# Mutating a minibinder against NATD1

The target is Protein NATD1 from Rhabditomorpha, possibly a single domain of it.

Target sequence: FPHLGNGSAAKLCYDELPGRILDFVHTETPPDQQGKGVARMLVKEGFKYAAENKFKIRPTCPYVAKYATEMATEDERKLLTTYRDLA

Starting minibinder: SDEAEAELRREARRILRRHGGGRFRLRRRPGEVTFTLEDASLEAMAAVVRLVQRYAAAISSAGRRITFEVFPRPAR

In silico complex, binder last:
Amino acid sequence: FPHLGNGSAAKLCYDELPGRILDFVHTETPPDQQGKGVARMLVKEGFKYAAENKFKIRPTCPYVAKYATEMATEDERKLLTTYRDLA
Amino acid sequence: SDEAEAELRREARRILRRHGGGRFRLRRRPGEVTFTLEDASLEAMAAVVRLVQRYAAAISSAGRRITFEVFPRPAR
């Protein structure tokens, strides 16, 4: 049987909260888009936008939290509302 | 505004044409704006996302939620 691959979009969704916070609430990477770097590109552009416009980022989505731990630069990590948790 | 939205659509489509094609759509709903990109290269999609973000305040002034939906060009 053909896999029902969702044929759906890769997604990034964020909410603007009071206090110039972007809450990255949802990310999707459909199976047929894995390895293409789309979700990473969307998140990286979101971080650039936040930096340029003086927002902080709340990493509610698990993917964005993982990005922050494993891929983000120190400058990007400083944009996080959770940055104060230095390990 | 309607004017900023029309300009965004023109500029996004111009970028897509220069990068080998693709489609751009924008849908506004109360509290939400969704931008859809279809059948575009990764480079083209990144460029359009950057463009959209420059227009964000003018387009989603009442919106609290911004969503990007991306359908990349199939691999060959």

All structures here are predicted, and each effect comes from comparing computed interfaces, not from measurement.

## Trial 1: E69->L and V70->S

On the binder's third strand, E69 rests against target K11. V70 packs on target V38 and L42 and hydrogen-bonds through the backbone to A10 and Q33. The pair is strongly disfavored by the calculation. L69 still touches K11, but S70 keeps only the A10 bond. A hydroxyl probably suits this greasy patch poorly, though L69 may share the blame.

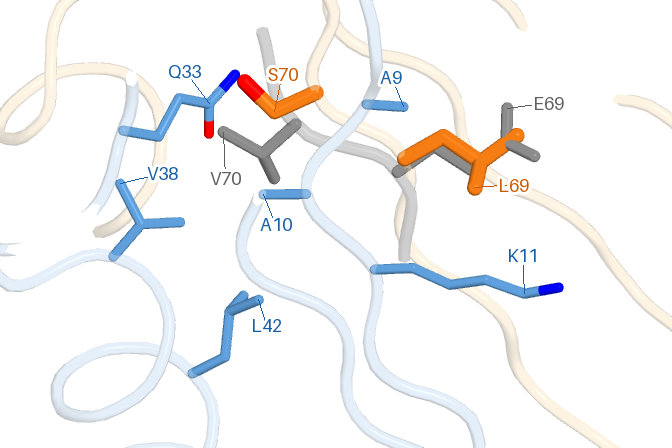
V70->S and E69->L near target A10, K11, V38 and L42, with old side chains gray, new ones orange and target residues blue. Only one of the repeated predictions is pictured each time, with dashes for its possible hydrogen bonds; the text goes by what most predictions agree on, which may be fewer bonds.

## Trial 2: R64->K and V70->N

Binder R64 pairs its backbone with target E16, while V70 lies against target V38 and L42. Predicted affinity decreases sharply. K64 preserves the backbone pairing and the charge, whereas N70, like serine, retains only the A10 bond. The polar side chain at 70 is the likelier cause.

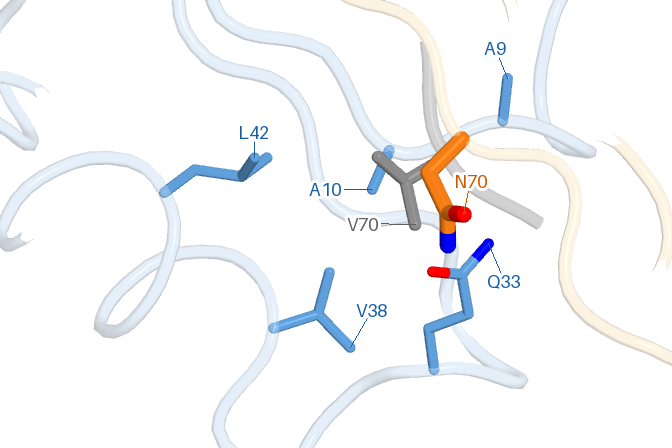
V70->N near target A10, Q33, V38 and L42.

## Trial 3: F68->R and A75->L

Binder F68 pairs with the backbone of target L12 and packs on target Y14 and L42. A75, in a loop, only grazes target K36. These mutations are predicted to weaken binding greatly. The binder can no longer be placed reliably, so its new contacts are unknown. A charge forced into a hydrophobic site is a plausible, untested explanation.

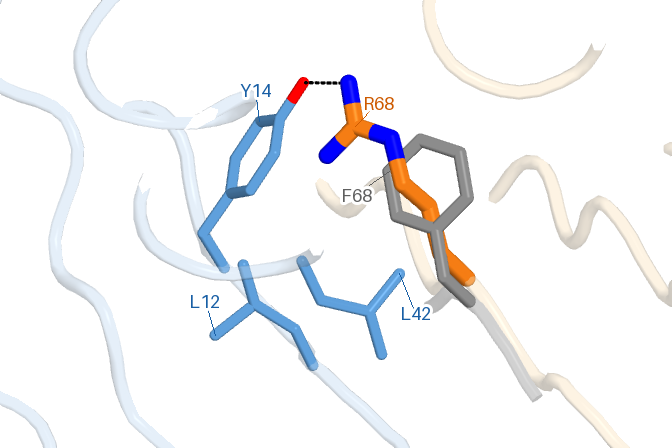
F68->R with target L12, Y14 and L42.

## Trial 4: I66->V and P72->A

Binder I66 meets target Y14 through both backbone and side chain, and P72 sits against target Q33 and V38. Predicted affinity is essentially unchanged, so the starting design stays. V66 does the same job as isoleucine. A72 trades packing for backbone hydrogen bonds to target Q33 and K36, perhaps an even exchange.

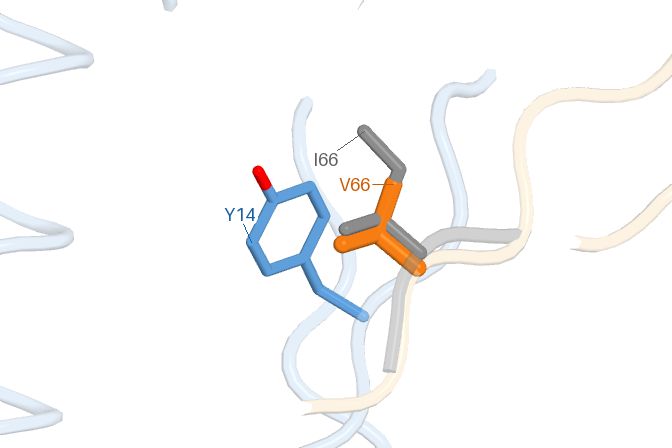
I66->V beside target Y14.

## Trial 5: Q53->I and R65->M

Q53, on the binder's second helix, touches target Y49. R65, on the strand, lies over target C13 and forms a salt bridge with D15. The calculation strongly disfavors the pair. I53 packs on target E45 and Y49, and M65 on D15 and V25, but the salt bridge is gone and binder F68 leaves target Y14. The extra packing apparently cannot offset these losses.

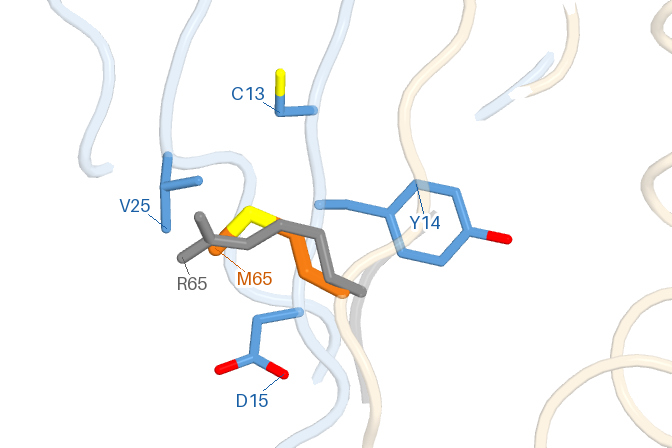
R65->M near target C13, D15 and V25.

## Trial 6: F71->R

Binder F71 lies against S8 and A9 in a target loop. Predicted affinity increases with arginine, and this becomes the best design so far. R71 only brushes target G7, S8 and Q33, while binder V70 shifts its packing from target V38 to A10. The contacts do not explain the gain, though a flexible polar side chain may suit this loop better than a ring.

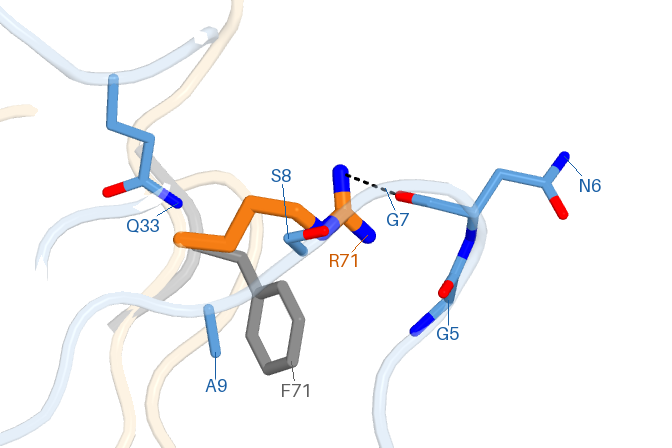
F71->R near target G7, S8, A9 and Q33.

## Trial 7: E69->A and V70->A

In the best design so far, binder E69 forms a salt bridge with target K11, and V70 packs on target A10 and L42. The double mutation is predicted to strengthen binding and is carried forward. A69 still touches K11, and A70 keeps the backbone bond to A10. Binder F68 regains target L42 and R71 reaches A9, although T67 slips off C13. Smaller side chains may let the strand settle better. Given the serine and asparagine results, position 70 seems to need nonpolar character more than bulk.

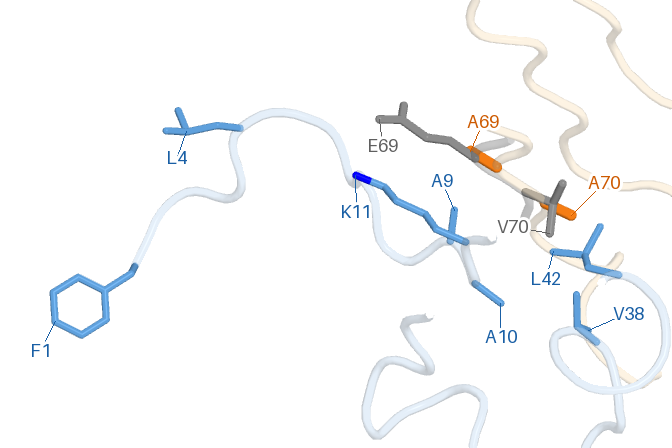
V70->A and E69->A near target A10, K11, V38 and L42.

## Trial 8: R71->Q

Binder R71 now packs on target S8 and A9 and hydrogen-bonds to the backbone of N6. The calculation is indifferent to glutamine, and arginine stays. Q71 keeps the packing without the N6 bond, suggesting that neither that bond nor the charge is essential.

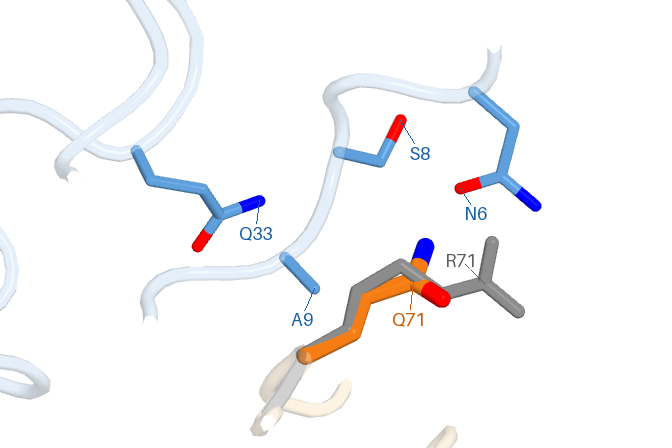
R71->Q near target N6, S8 and A9.

## Trial 9: T67->V

Binder T67 makes only glancing contact with target L12 and C13. Valine leaves predicted affinity about level and is not kept. It packs on C13, but this similarly shaped side chain seems to add little.

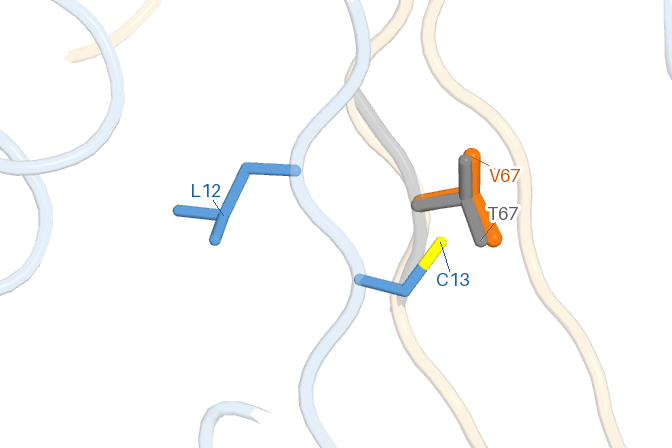
T67->V beside target L12 and C13.

## Trial 10: T67->M and R71->Y

Binder T67 sits lightly by target C13, and R71 contacts target N6, S8 and A9. Together the mutations are disfavored by the calculation. M67 packs on C13, and Y71 on S8 and A9 without the N6 bond. Glutamine lost that bond at no cost, so the aromatic ring or the longer methionine is more suspect.

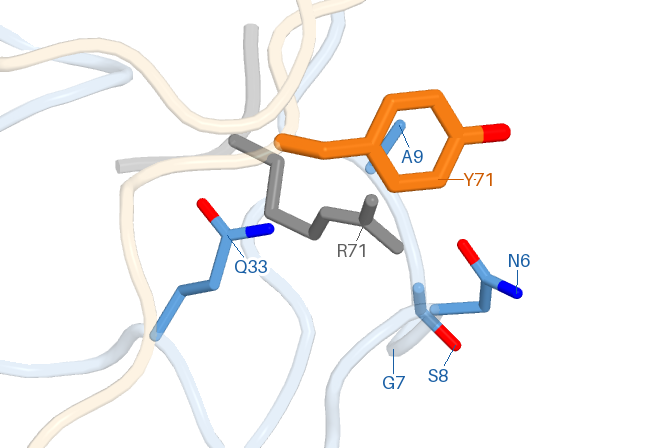
R71->Y near target N6, S8 and A9.

## Trial 11: R50->F and R71->N

On the binder helix, R50 forms a salt bridge with target E45, despite the like charge of target K48 nearby. R71 lies along the target's N6 to A9 loop. Predicted affinity decreases. F50 moves to target E52, while N71 keeps the loop packing and hydrogen-bonds to Q33. Binder G63 loses its pairing with target E16, and F68 its contact with target L42. The missing salt bridge is a likely contributor.

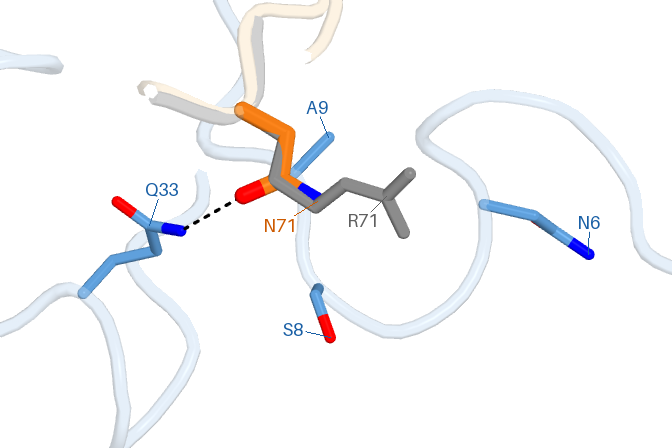
R71->N near target N6, S8, A9 and Q33.

## Trial 12: L42->P and R71->Y

The binder's own L42, in the second helix, packs on target V38 and M41, and R71 again starts against target N6, S8 and A9. A large decrease in predicted affinity follows. P42 makes no lasting contact, Y71 packs as in trial 10, and binder F68 loses target L42. Proline removes hydrophobic packing and can distort a helix, which may explain the steeper drop here.

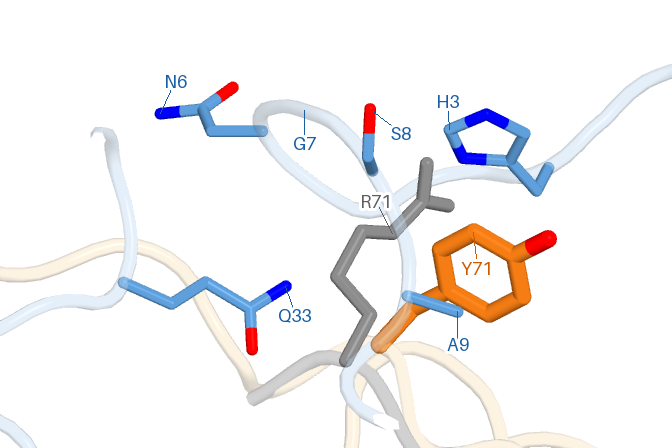
R71->Y with target N6, S8, A9 and Q33.

## Trial 13: F68->I

Binder F68 spans target Y14 and L42 while pairing with the L12 backbone. Isoleucine is predicted to leave binding much the same, so phenylalanine remains. I68 holds L12 and L42 but lets go of Y14. The site evidently accepts a hydrophobic side chain without a ring.

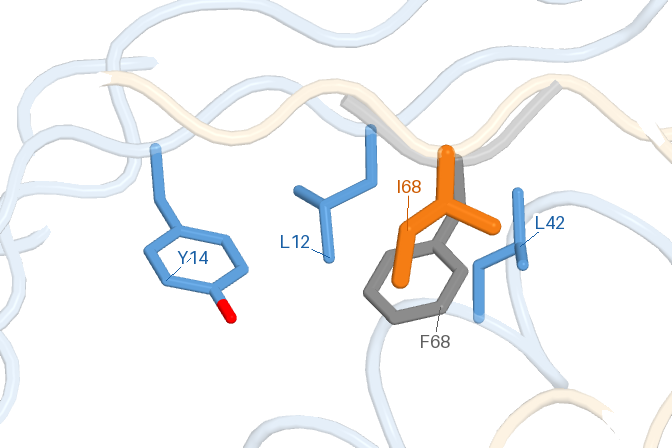
F68->I with target L12, Y14 and L42.

## Trial 14: S61->E and F68->M

Binder S61, in a loop, just reaches target E16, and F68 packs on target Y14 and L42. This combination is predicted to weaken binding. E61 has no persistent contact, and M68 keeps L12 and Y14 but loses L42. Compared with isoleucine, this hints that L42 is the more valuable partner, although repulsion between E61 and target E16 could also contribute.

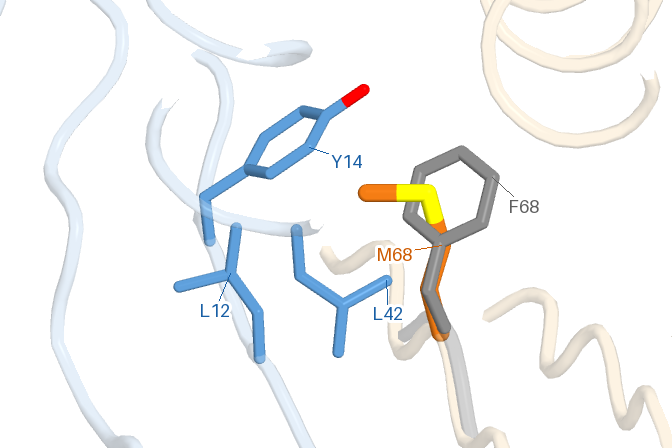
F68->M with target L12, Y14 and L42.

## Trial 15: V49->A and R65->E

Binder V49 packs on target E45, and R65 makes its salt bridge with target D15. The calculation disfavors these mutations by a wide margin. A49 still touches E45, but E65 puts a negative charge beside D15. Binder L42 also loses target M41, and F68 loses Y14. Charge repulsion is the probable cause, consistent with the drop that accompanied methionine at 65.

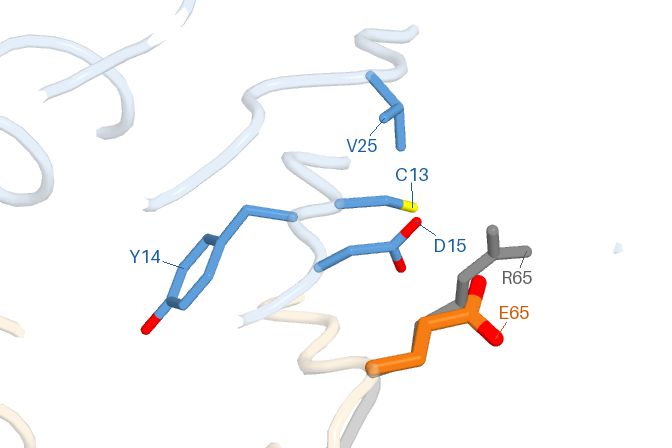
R65->E near target C13 and D15.

## Trial 16: Q53->H and I59->T

Both positions lie in the binder's second helix, where Q53 touches target Y49 and I59 has no regular target contact. The pair is favored by the calculation and becomes the best design so far. H53 packs on target E45 and Y49 and hydrogen-bonds to Y14 and the E45 backbone. Binder R64 also gains a salt bridge with target E16. T59 stays clear of the target, so a ring that both packs and hydrogen-bonds is the likelier source of the gain, though it is not tested alone.

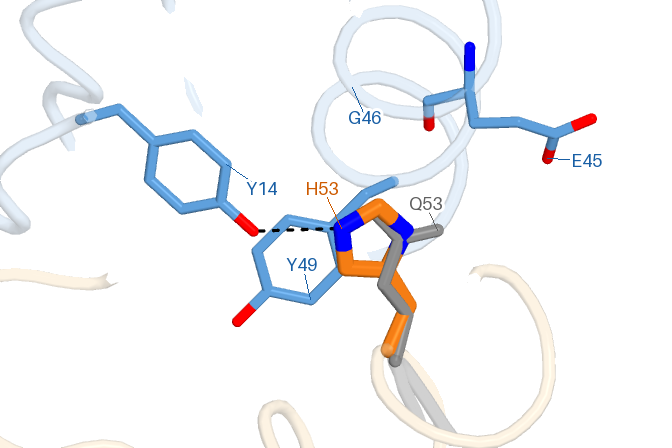
Q53->H among target Y14, E45 and Y49.

## Trial 17: H53->S and A57->D

Binder H53 links target Y14, E45 and Y49, while A57, a helical turn along, skims target Y49 and N53. Predicted affinity decreases. S53 retains only the Y49 contact, D57 makes no stable contact, and binder A56 loses Y49. Serine is probably too short to replace histidine's hydrogen bonds, and the aspartate may carry its own cost.

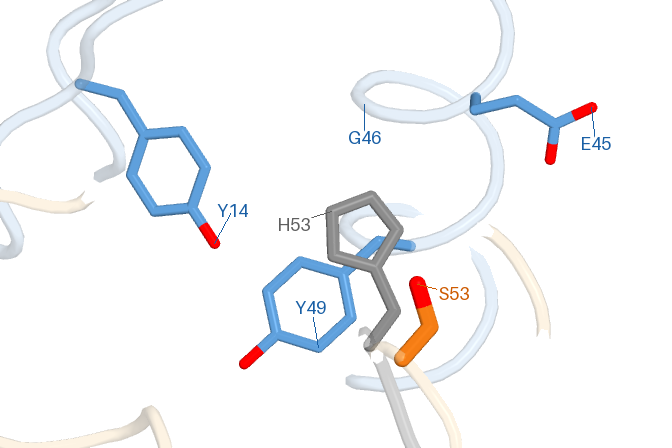
H53->S among target Y14, E45 and Y49.

## Trial 18: R64->F

Binder R64 engages target E16 through both backbone pairing and a salt bridge. With phenylalanine, predicted affinity holds steady, and R64 is retained. F64 keeps the pairing, and binder S61 gains a backbone hydrogen bond to E16. The salt bridge appears dispensable, or else the new bond compensates.

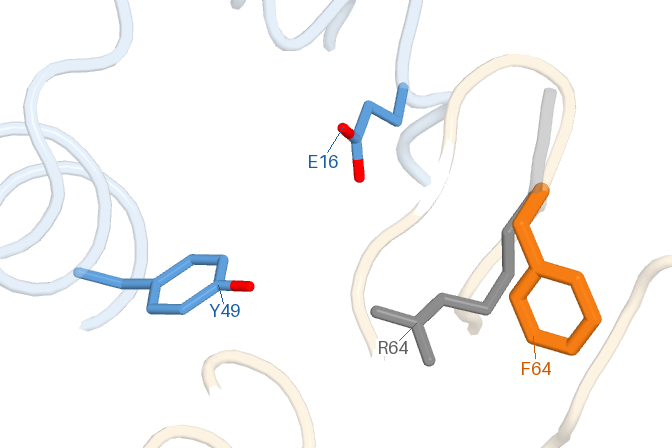
R64->F near target E16 and Y49.

## The final design

The best design overall comes from trial 16 and carries Q53->H, I59->T, E69->A, V70->A and F71->R. Its interface is modelled with confidence, and it is predicted to bind far more strongly than the starting design.

Final sequence: SDEAEAELRREARRILRRHGGGRFRLRRRPGEVTFTLEDASLEAMAAVVRLVHRYAAATSSAGRRITFAARPRPAR

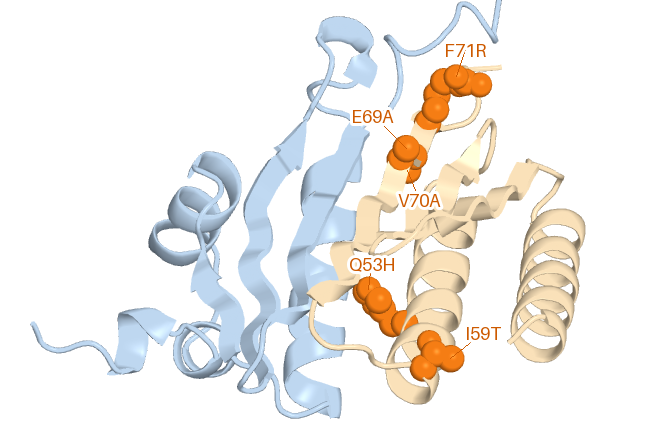
The final complex, with the target pale blue, the binder pale orange and side chains that differ from the start as orange spheres.

## What the predictions favor against NATD1

The predictions favor a binder strand that pairs its backbone with target A10, L12, Y14 and E16, alongside a helix lying on the target's V38 to Y49 helix. Most mutations come in pairs, so many individual preferences are inferred.

On the binder strand, the favored pattern is arginine at 65 opposite target D15, isoleucine or valine at 66 against Y14, and phenylalanine or isoleucine at 68 reaching target L42. Alanines suit 69 and 70, and a long polar side chain, arginine or glutamine, suits 71. Positions 64, 67 and 72 tolerate some substitution.

On the binder helix, the calculation prefers leucine at 42 against target V38 and M41, arginine at 50 paired with E45, and histidine at 53 between Y14, E45 and Y49.

Features to avoid, judging by the disfavored designs, are a neutral or acidic residue at 65, a charge at 68, a polar side chain at 70, an aromatic ring at 50 or 71, and proline at 42.